# Nanobody design review: UmuD

The target is DNA polymerase V subunit UmuD from Enterobacteriaceae.

Target sequence: MGFHIPASDYAVERLSLDSRLIPRPTSTYIMQSAETIWRVGIMKDAMLVVDSAATPVDGSIVVCQLNDELRLKRLRFSPVRCIEDLNYPDRHQMLTSETLIMGVVTYIINDARSAELDDCPVI

Starting nanobody, numbered sequentially: QWQLVESGGGLVQAGGSLRLSCTASGFTLSDYPMGWYRQTAGNEREWVAFIYLDDFTRYADSVKGRFTISRDNAKNTVYLQMNSLKPEDTAVYYCAAMNISSLLQSWGQGTPVTVSS

Modelled complex:
Amino acid sequence: MGFHIPASDYAVERLSLDSRLIPRPTSTYIMQSAETIWRVGIMKDAMLVVDSAATPVDGSIVVCQLNDELRLKRLRFSPVRCIEDLNYPDRHQMLTSETLIMGVVTYIINDARSAELDDCPVI
Amino acid sequence: QWQLVESGGGLVQAGGSLRLSCTASGFTLSDYPMGWYRQTAGNEREWVAFIYLDDFTRYADSVKGRFTISRDNAKNTVYLQMNSLKPEDTAVYYCAAMNISSLLQSWGQGTPVTVSS
């Protein structure tokens, strides 16, 4: 016995997360976090929406290139322009014109059923 | 297996032009941001030009206005057009593909460029 709704009430486009969360699909990637980073609200296996055309704001999590590697960092504009380690914000380096930001993490999507939540520290 | 092969390097006089090519195999180049980098002996690689999925481009200040990055998706190839070359542009030039989803990079072997005065 199923729930009956007329076909016109199924506004499929309005139920899609893509239209709400991914305004620029051609510049957007999904990555999955290999680790939990509680300080910034990332659990292991979280889906991260990364938009290479997004404009970062102060405190944005960004993908940047460092020493021939791509890394997630936190971007700061004040008091100085720098990129910080996500776990250890006192570990930072100056943002220069040679720093290449590949994209901005616009959404962190954690699985609400994750067993990681049992270990969440009270911050 | 992802592979990138650069070509088109060589010796050129200052003020001259070169076009570098980078052909990808094992993946579709248009799915990834692509960049050109260069390296001189004893130094770290430096970013030169970058092209995003939607063909937005960025350039290092030292090459802006002289270099143009582009790609031909049908040939699975990215290009670097280098104009008004200077001796300080002498380096080995590398092509890279950025897999943002996995935080991995794929690099070519490099093509040497020498600009004589």

All structures and outcomes here come from computation, and none has been measured in the laboratory.

## The CDR loops around target Tyr29 and Met31

The first variant changes proline 33 to aspartate and isoleucine 100 to leucine. Both original binder residues rest on target Tyr29, and Ile100 also meets target Val50, Val63 and Met102. The pair scores below the starting design, which remains the baseline. No reliable pose emerges; a charge beside this nonpolar patch or the altered branching could be responsible.

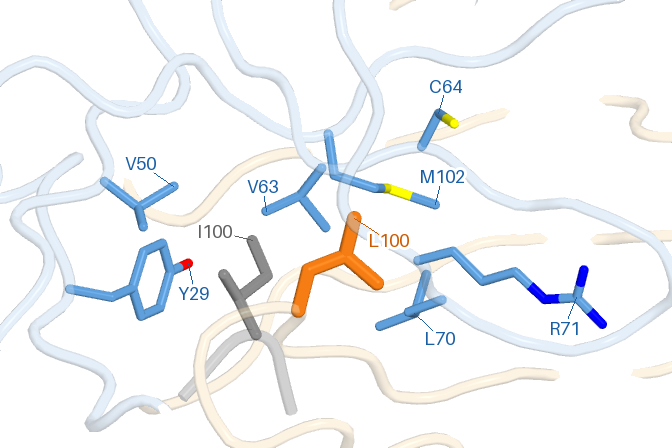
Isoleucine 100 to leucine, overlaid on the earlier pose, with the old side chain gray, the new one orange and target residues including Tyr29, Val50 and Met102 blue. In every panel, a dashed line is a polar contact in that particular model; the text follows the consensus of the predictions, so the two can differ.

Serine 101 to leucine replaces a CDR3 residue that hydrogen bonds to the target's Ile30 backbone and lies against Met31. It scores below the baseline, with an uncertain pose. Losing the hydrogen bond is a plausible cost.

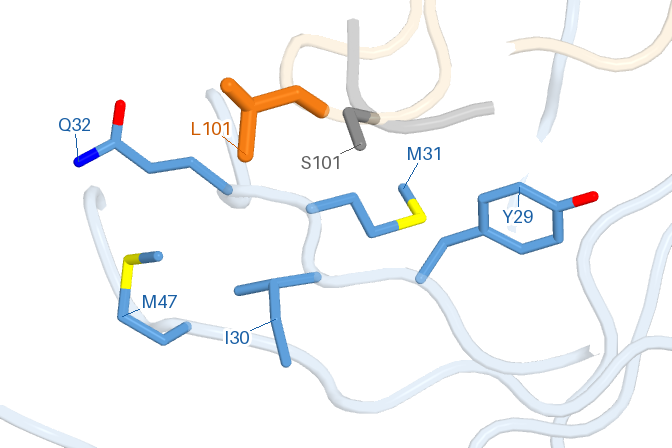
Serine 101 to leucine, beside target Ile30 and Met31.

Asparagine 99 to tryptophan comes with isoleucine 100 to tyrosine. Binder Asn99 only grazes target Leu70, while Ile100 fills the nonpolar patch. This variant scores below the baseline and cannot be placed reliably, perhaps because the larger rings crowd CDR3.

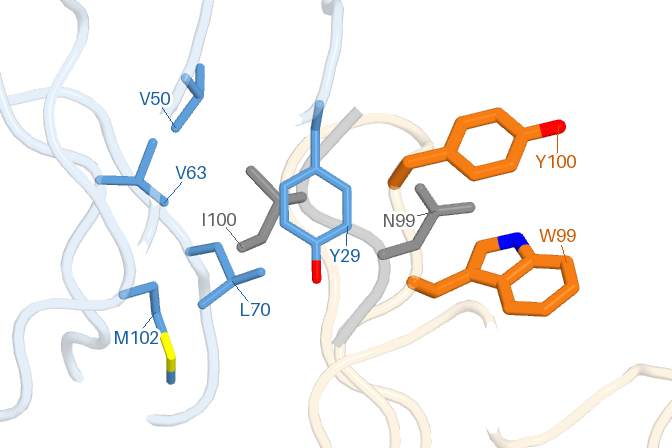
Asparagine 99 to tryptophan and isoleucine 100 to tyrosine, overlaid on the earlier pose near target Tyr29 and Leu70.

In CDR2, aspartate 54 to leucine alters a residue that skims target Thr26, Ser27 and Ala53. The result scores below the baseline and has no dependable pose. Such faint contacts do not explain the loss.

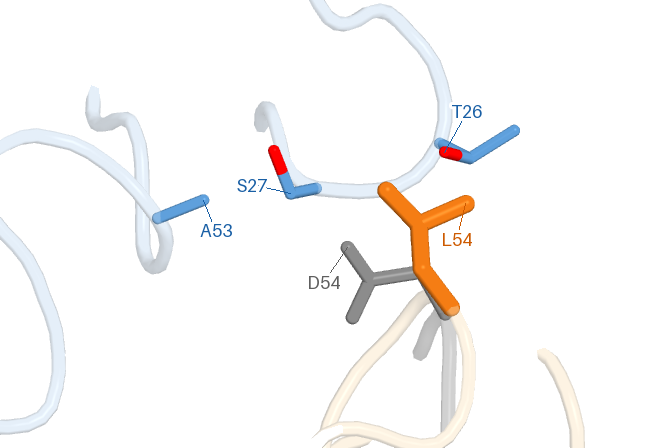
Aspartate 54 to leucine, overlaid on the earlier pose near target Thr26, Ser27 and Ala53.

Leucine 103 to tyrosine changes a CDR3 side chain nestled among target Met31, Val63 and Leu70. Tyrosine scores below the baseline. Its placement is unresolved, but the site may be too tight or too nonpolar for a phenol.

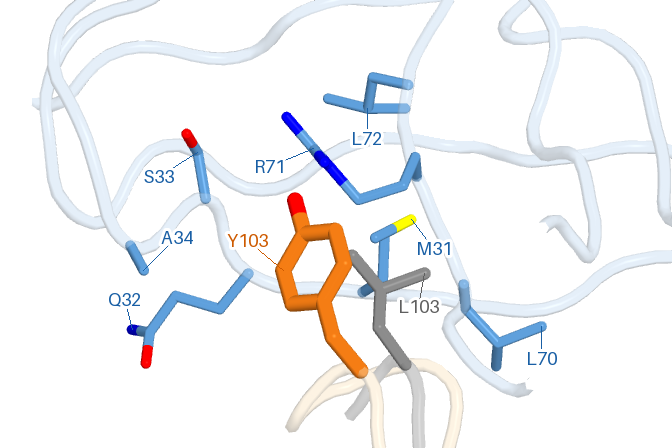
Leucine 103 to tyrosine, near target Met31, Leu70 and Leu72.

## The polar sites at target Ser52 and Gln65

Tyrosine 52 to threonine is paired with glutamine 105 to serine. Binder Tyr52 touches target Ser52 and hydrogen bonds to the Ile101 backbone. Binder Gln105 bonds to target Gln65 and the Asp68 backbone, and leans on Glu69 and Leu70. Together the changes score below the baseline, without a clear pose. Either shorter side chain might fall short of its partners.

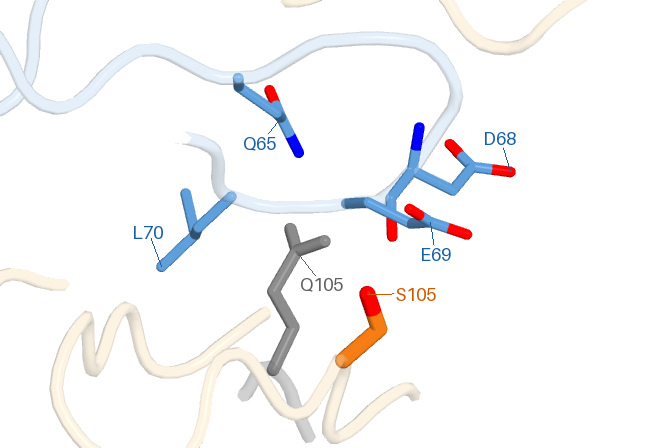
Glutamine 105 to serine, overlaid on the earlier pose near target Gln65 and Asp68.

Tyrosine 52 to asparagine and leucine 53 to proline alter CDR2 neighbours, the first touching target Ser52 and Ile101, the second Tyr29. The combination scores below the baseline. With no trustworthy pose, lost packing and a reshaped loop are both possible causes.

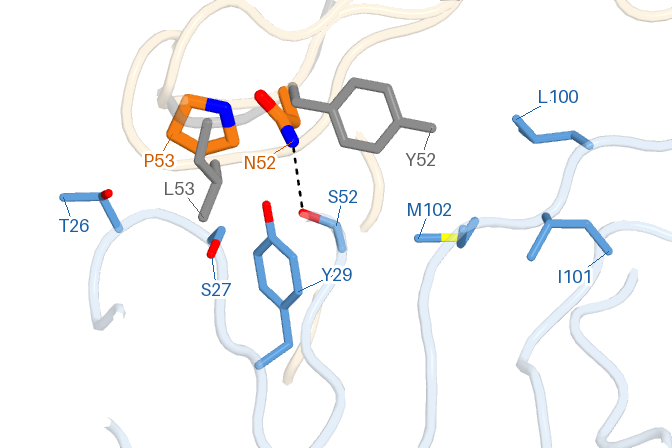
Tyrosine 52 to asparagine and leucine 53 to proline, near target Tyr29, Ser52 and Ile101.

Phenylalanine 56 to arginine replaces a CDR2 ring that has no lasting contact with the target. This variant scores far above the baseline and takes its place. Arg56 hydrogen bonds to both the side chain and backbone of target Ser52 and rests against Ala53. A long side chain tipped with hydrogen bond donors apparently suits a polar loop that phenylalanine leaves unused.

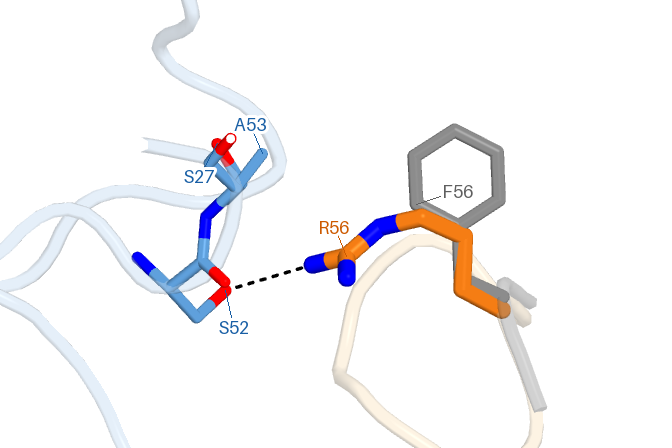
Phenylalanine 56 to arginine, beside target Ser27, Ser52 and Ala53.

With Arg56 in place, glutamine 105 to serine is tried alone, at the residue bonded to target Gln65 and the Asp68 backbone. It scores far below the baseline, and the pose becomes uncertain. In this background, the binder seems to depend on contacts that serine is too small to keep.

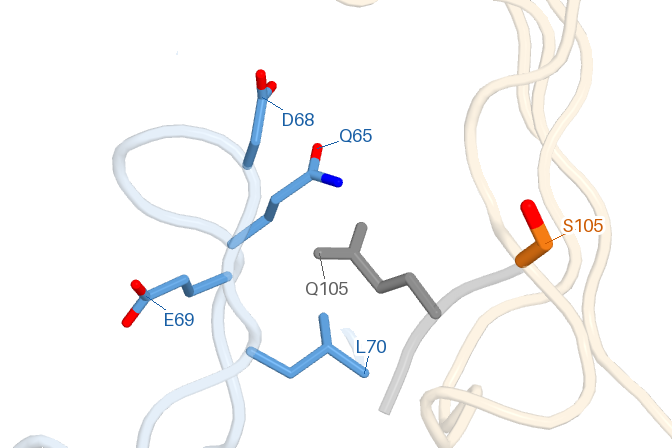
Glutamine 105 to serine, overlaid on the earlier pose near target Gln65, Asp68 and Leu70.

## The surface around target Met102 and its flanking loops

Leucine 53 to proline now accompanies methionine 98 to histidine. Binder Leu53 lies against target Thr26 and Tyr29, and binder Met98 against target Leu70 and Met102. Scoring above the baseline, the pair is carried forward.

His98 keeps methionine's partners, while Pro53 only brushes target Tyr29. Binder Tyr52 shifts its backbone bond from target Ile101 to Met102 but stops packing there. Binder Gln105 gains packing on target Gln65 and a bond to the Glu69 backbone, as binder Tyr37 loses its bond to Gln65. The benefit may lie in this wider resettling, and neither change can be credited alone.

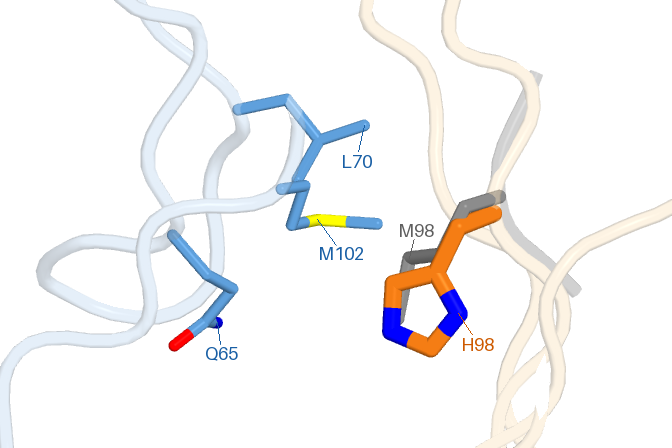
Methionine 98 to histidine, among target Gln65, Leu70 and Met102.

Arginine 56 to serine and asparagine 99 to tyrosine alter the residue bonded to target Ser52 and one at the fringe of target Leu70. The variant scores far below the baseline and yields no convincing pose. Losing arginine's reach is a likely cause, though the tyrosine may contribute.

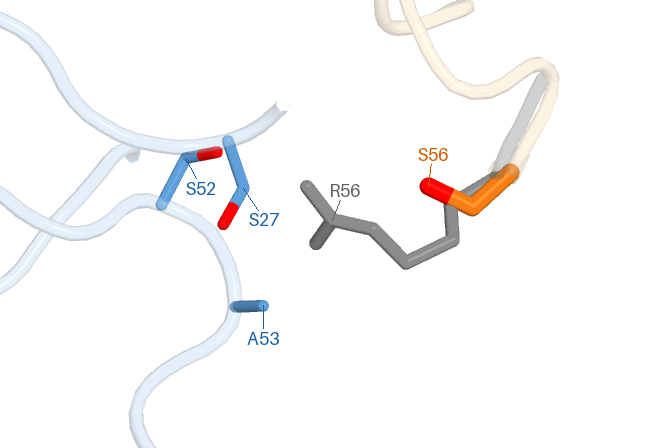
Arginine 56 to serine, overlaid on the earlier pose near target Ser52 and Ala53.

Phenylalanine 50 to valine is combined with glutamine 105 to threonine. Binder Phe50 covers target Leu100 and Met102, while Gln105 bonds to target Gln65 and the Glu69 backbone and touches Leu70. This pair scores above the baseline, and both changes are kept.

Val50 retains target Leu100, and Thr105 still bonds to target Gln65. Binder His98 leaves target Leu70 and gains its own bond to Gln65. Binder Tyr52 trades its backbone bond for packing on target Met102, and framework Asp61 reaches target Ser97. The smaller side chains may let their neighbours settle more favorably.

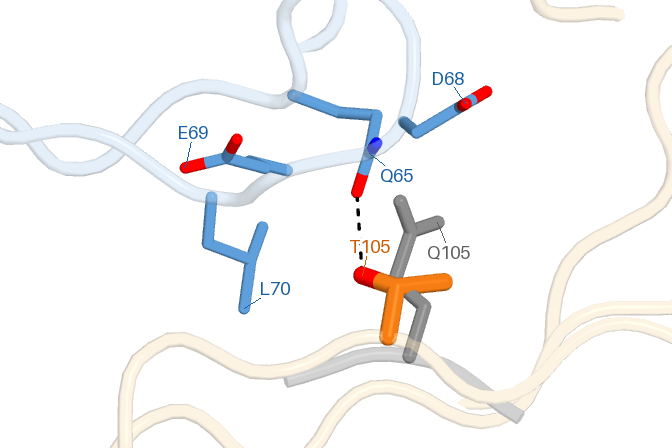
Glutamine 105 to threonine, beside target Gln65, Asp68 and Leu70.

Arginine 56 to alanine and serine 101 to glycine replace side chains that hydrogen bond to target Ser52 and the Ile30 backbone, respectively. The result scores below the baseline. Ala56 makes no persistent contact, and Gly101 only skims target Ile30, Met31 and Gln32. The missing bonds probably outweigh a new contact between binder Leu103 and target Leu72.

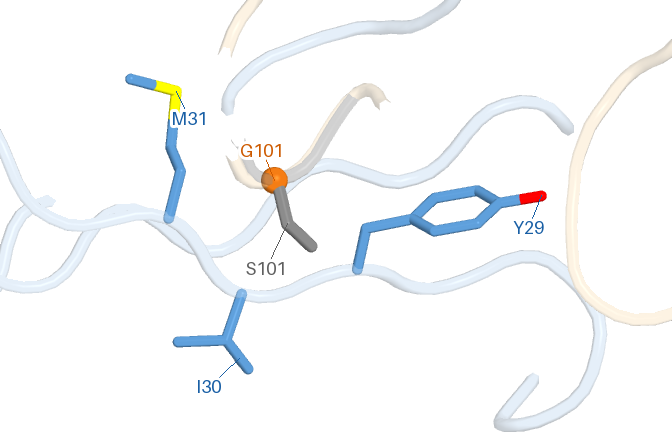
Serine 101 to glycine, beside target Tyr29, Ile30 and Met31.

Valine 50 to leucine and arginine 56 to threonine change the residues facing target Leu100 and the Ser52 loop. They score below the baseline. Leu50 adds contact with target Met102, but Thr56 no longer holds the loop, again suggesting that arginine's reach matters.

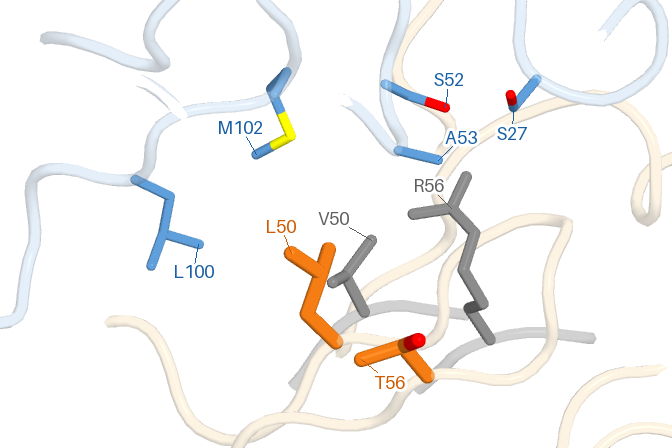
Valine 50 to leucine and arginine 56 to threonine, near target Ser52, Leu100 and Met102.

Tyrosine 52 to asparagine joins histidine 98 to phenylalanine. Binder Tyr52 rests on target Ser52 and Met102, while His98 touches Met102 and bonds to target Gln65. This combination scores far below the baseline.

Phe98 meets target Leu70, Leu100 and Met102 but gives up Gln65. Asn52 bonds to the backbone of target Ser52, while binder Arg56 exchanges its bonds there for the Ala53 backbone. Binder Trp107 also loses its bond to the target's Asp68 backbone. Disruption at both polar sites may explain the drop.

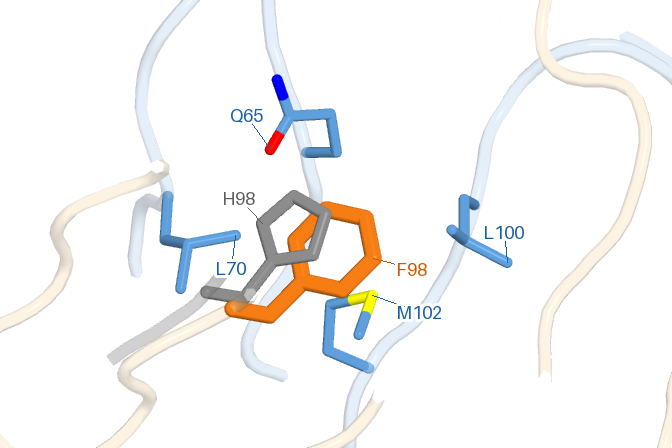
Histidine 98 to phenylalanine, among target Gln65, Leu70, Leu100 and Met102.

Tyrosine 52 to phenylalanine and threonine 105 to serine alter the ring on target Ser52 and Met102 and a bonding partner of target Gln65. The variant scores about level with the baseline, which is retained. Phe52 keeps only target Ser52, Ser105 makes glancing contacts, and binder His98 loses target Gln65. The contacts do not explain why this costs so little, but tolerance for serine at 105 appears to depend on the surrounding sequence.

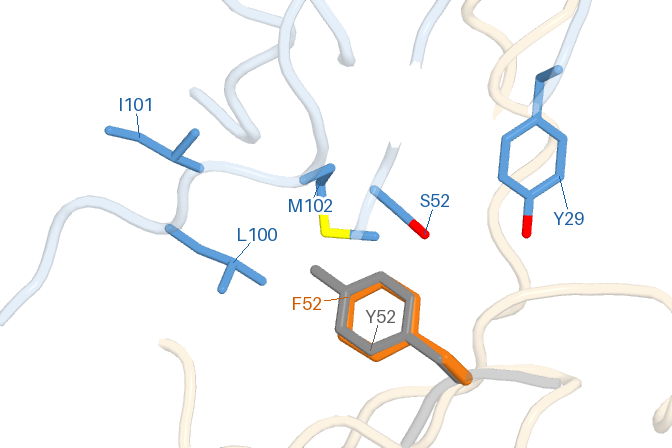
Tyrosine 52 to phenylalanine, near target Ser52, Ile101 and Met102.

## The whole interface

The best design carries phenylalanine 50 to valine, leucine 53 to proline, phenylalanine 56 to arginine, methionine 98 to histidine and glutamine 105 to threonine. It scores far above the start, and its interface is predicted with confidence.

Final sequence: QWQLVESGGGLVQAGGSLRLSCTASGFTLSDYPMGWYRQTAGNEREWVAVIYPDDRTRYADSVKGRFTISRDNAKNTVYLQMNSLKPEDTAVYYCAAHNISSLLTSWGQGTPVTVSS

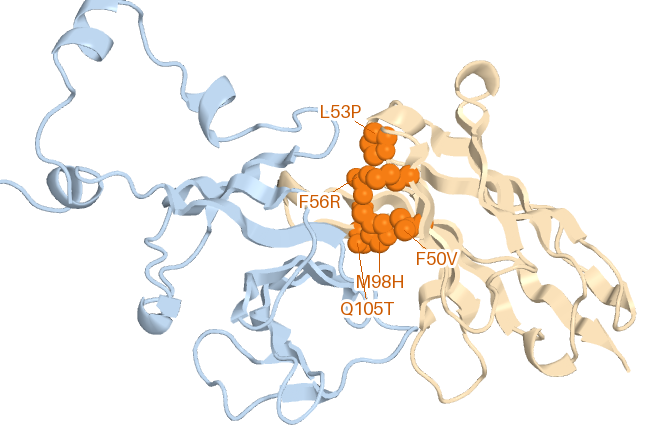
The final complex, with the target pale blue, the binder pale orange and side chains that differ from the start as orange spheres.

The predictions favor a nonpolar centre flanked by hydrogen bonds. Binder Pro33 and Ile100 cover target Tyr29 and Met102, and binder Leu103 sits among target Met31, Val63 and Leu70. Binder Trp47 and Val50 meet target Leu100.

On one flank, the best supported preference is arginine at binder position 56, reaching target Ser52, with an aromatic ring nearby at binder position 52. On the other, the models favor compact polar residues, His98 and Thr105, against target Gln65, although each arrives with another change and their bonds are not always needed. Framework Arg45 forms a salt bridge with target Asp68, which binder Trp107 also contacts, and binder Ser101 holds the target's Ile30 backbone.

Taken singly, leucine at binder position 54 or 101 and tyrosine at 103 are disfavored, as is serine at 105 in an earlier background. Paired changes argue less directly against shortening Arg56, placing large rings at 99 and 100, altering Pro33 together with Ile100, or putting a small polar residue at 52.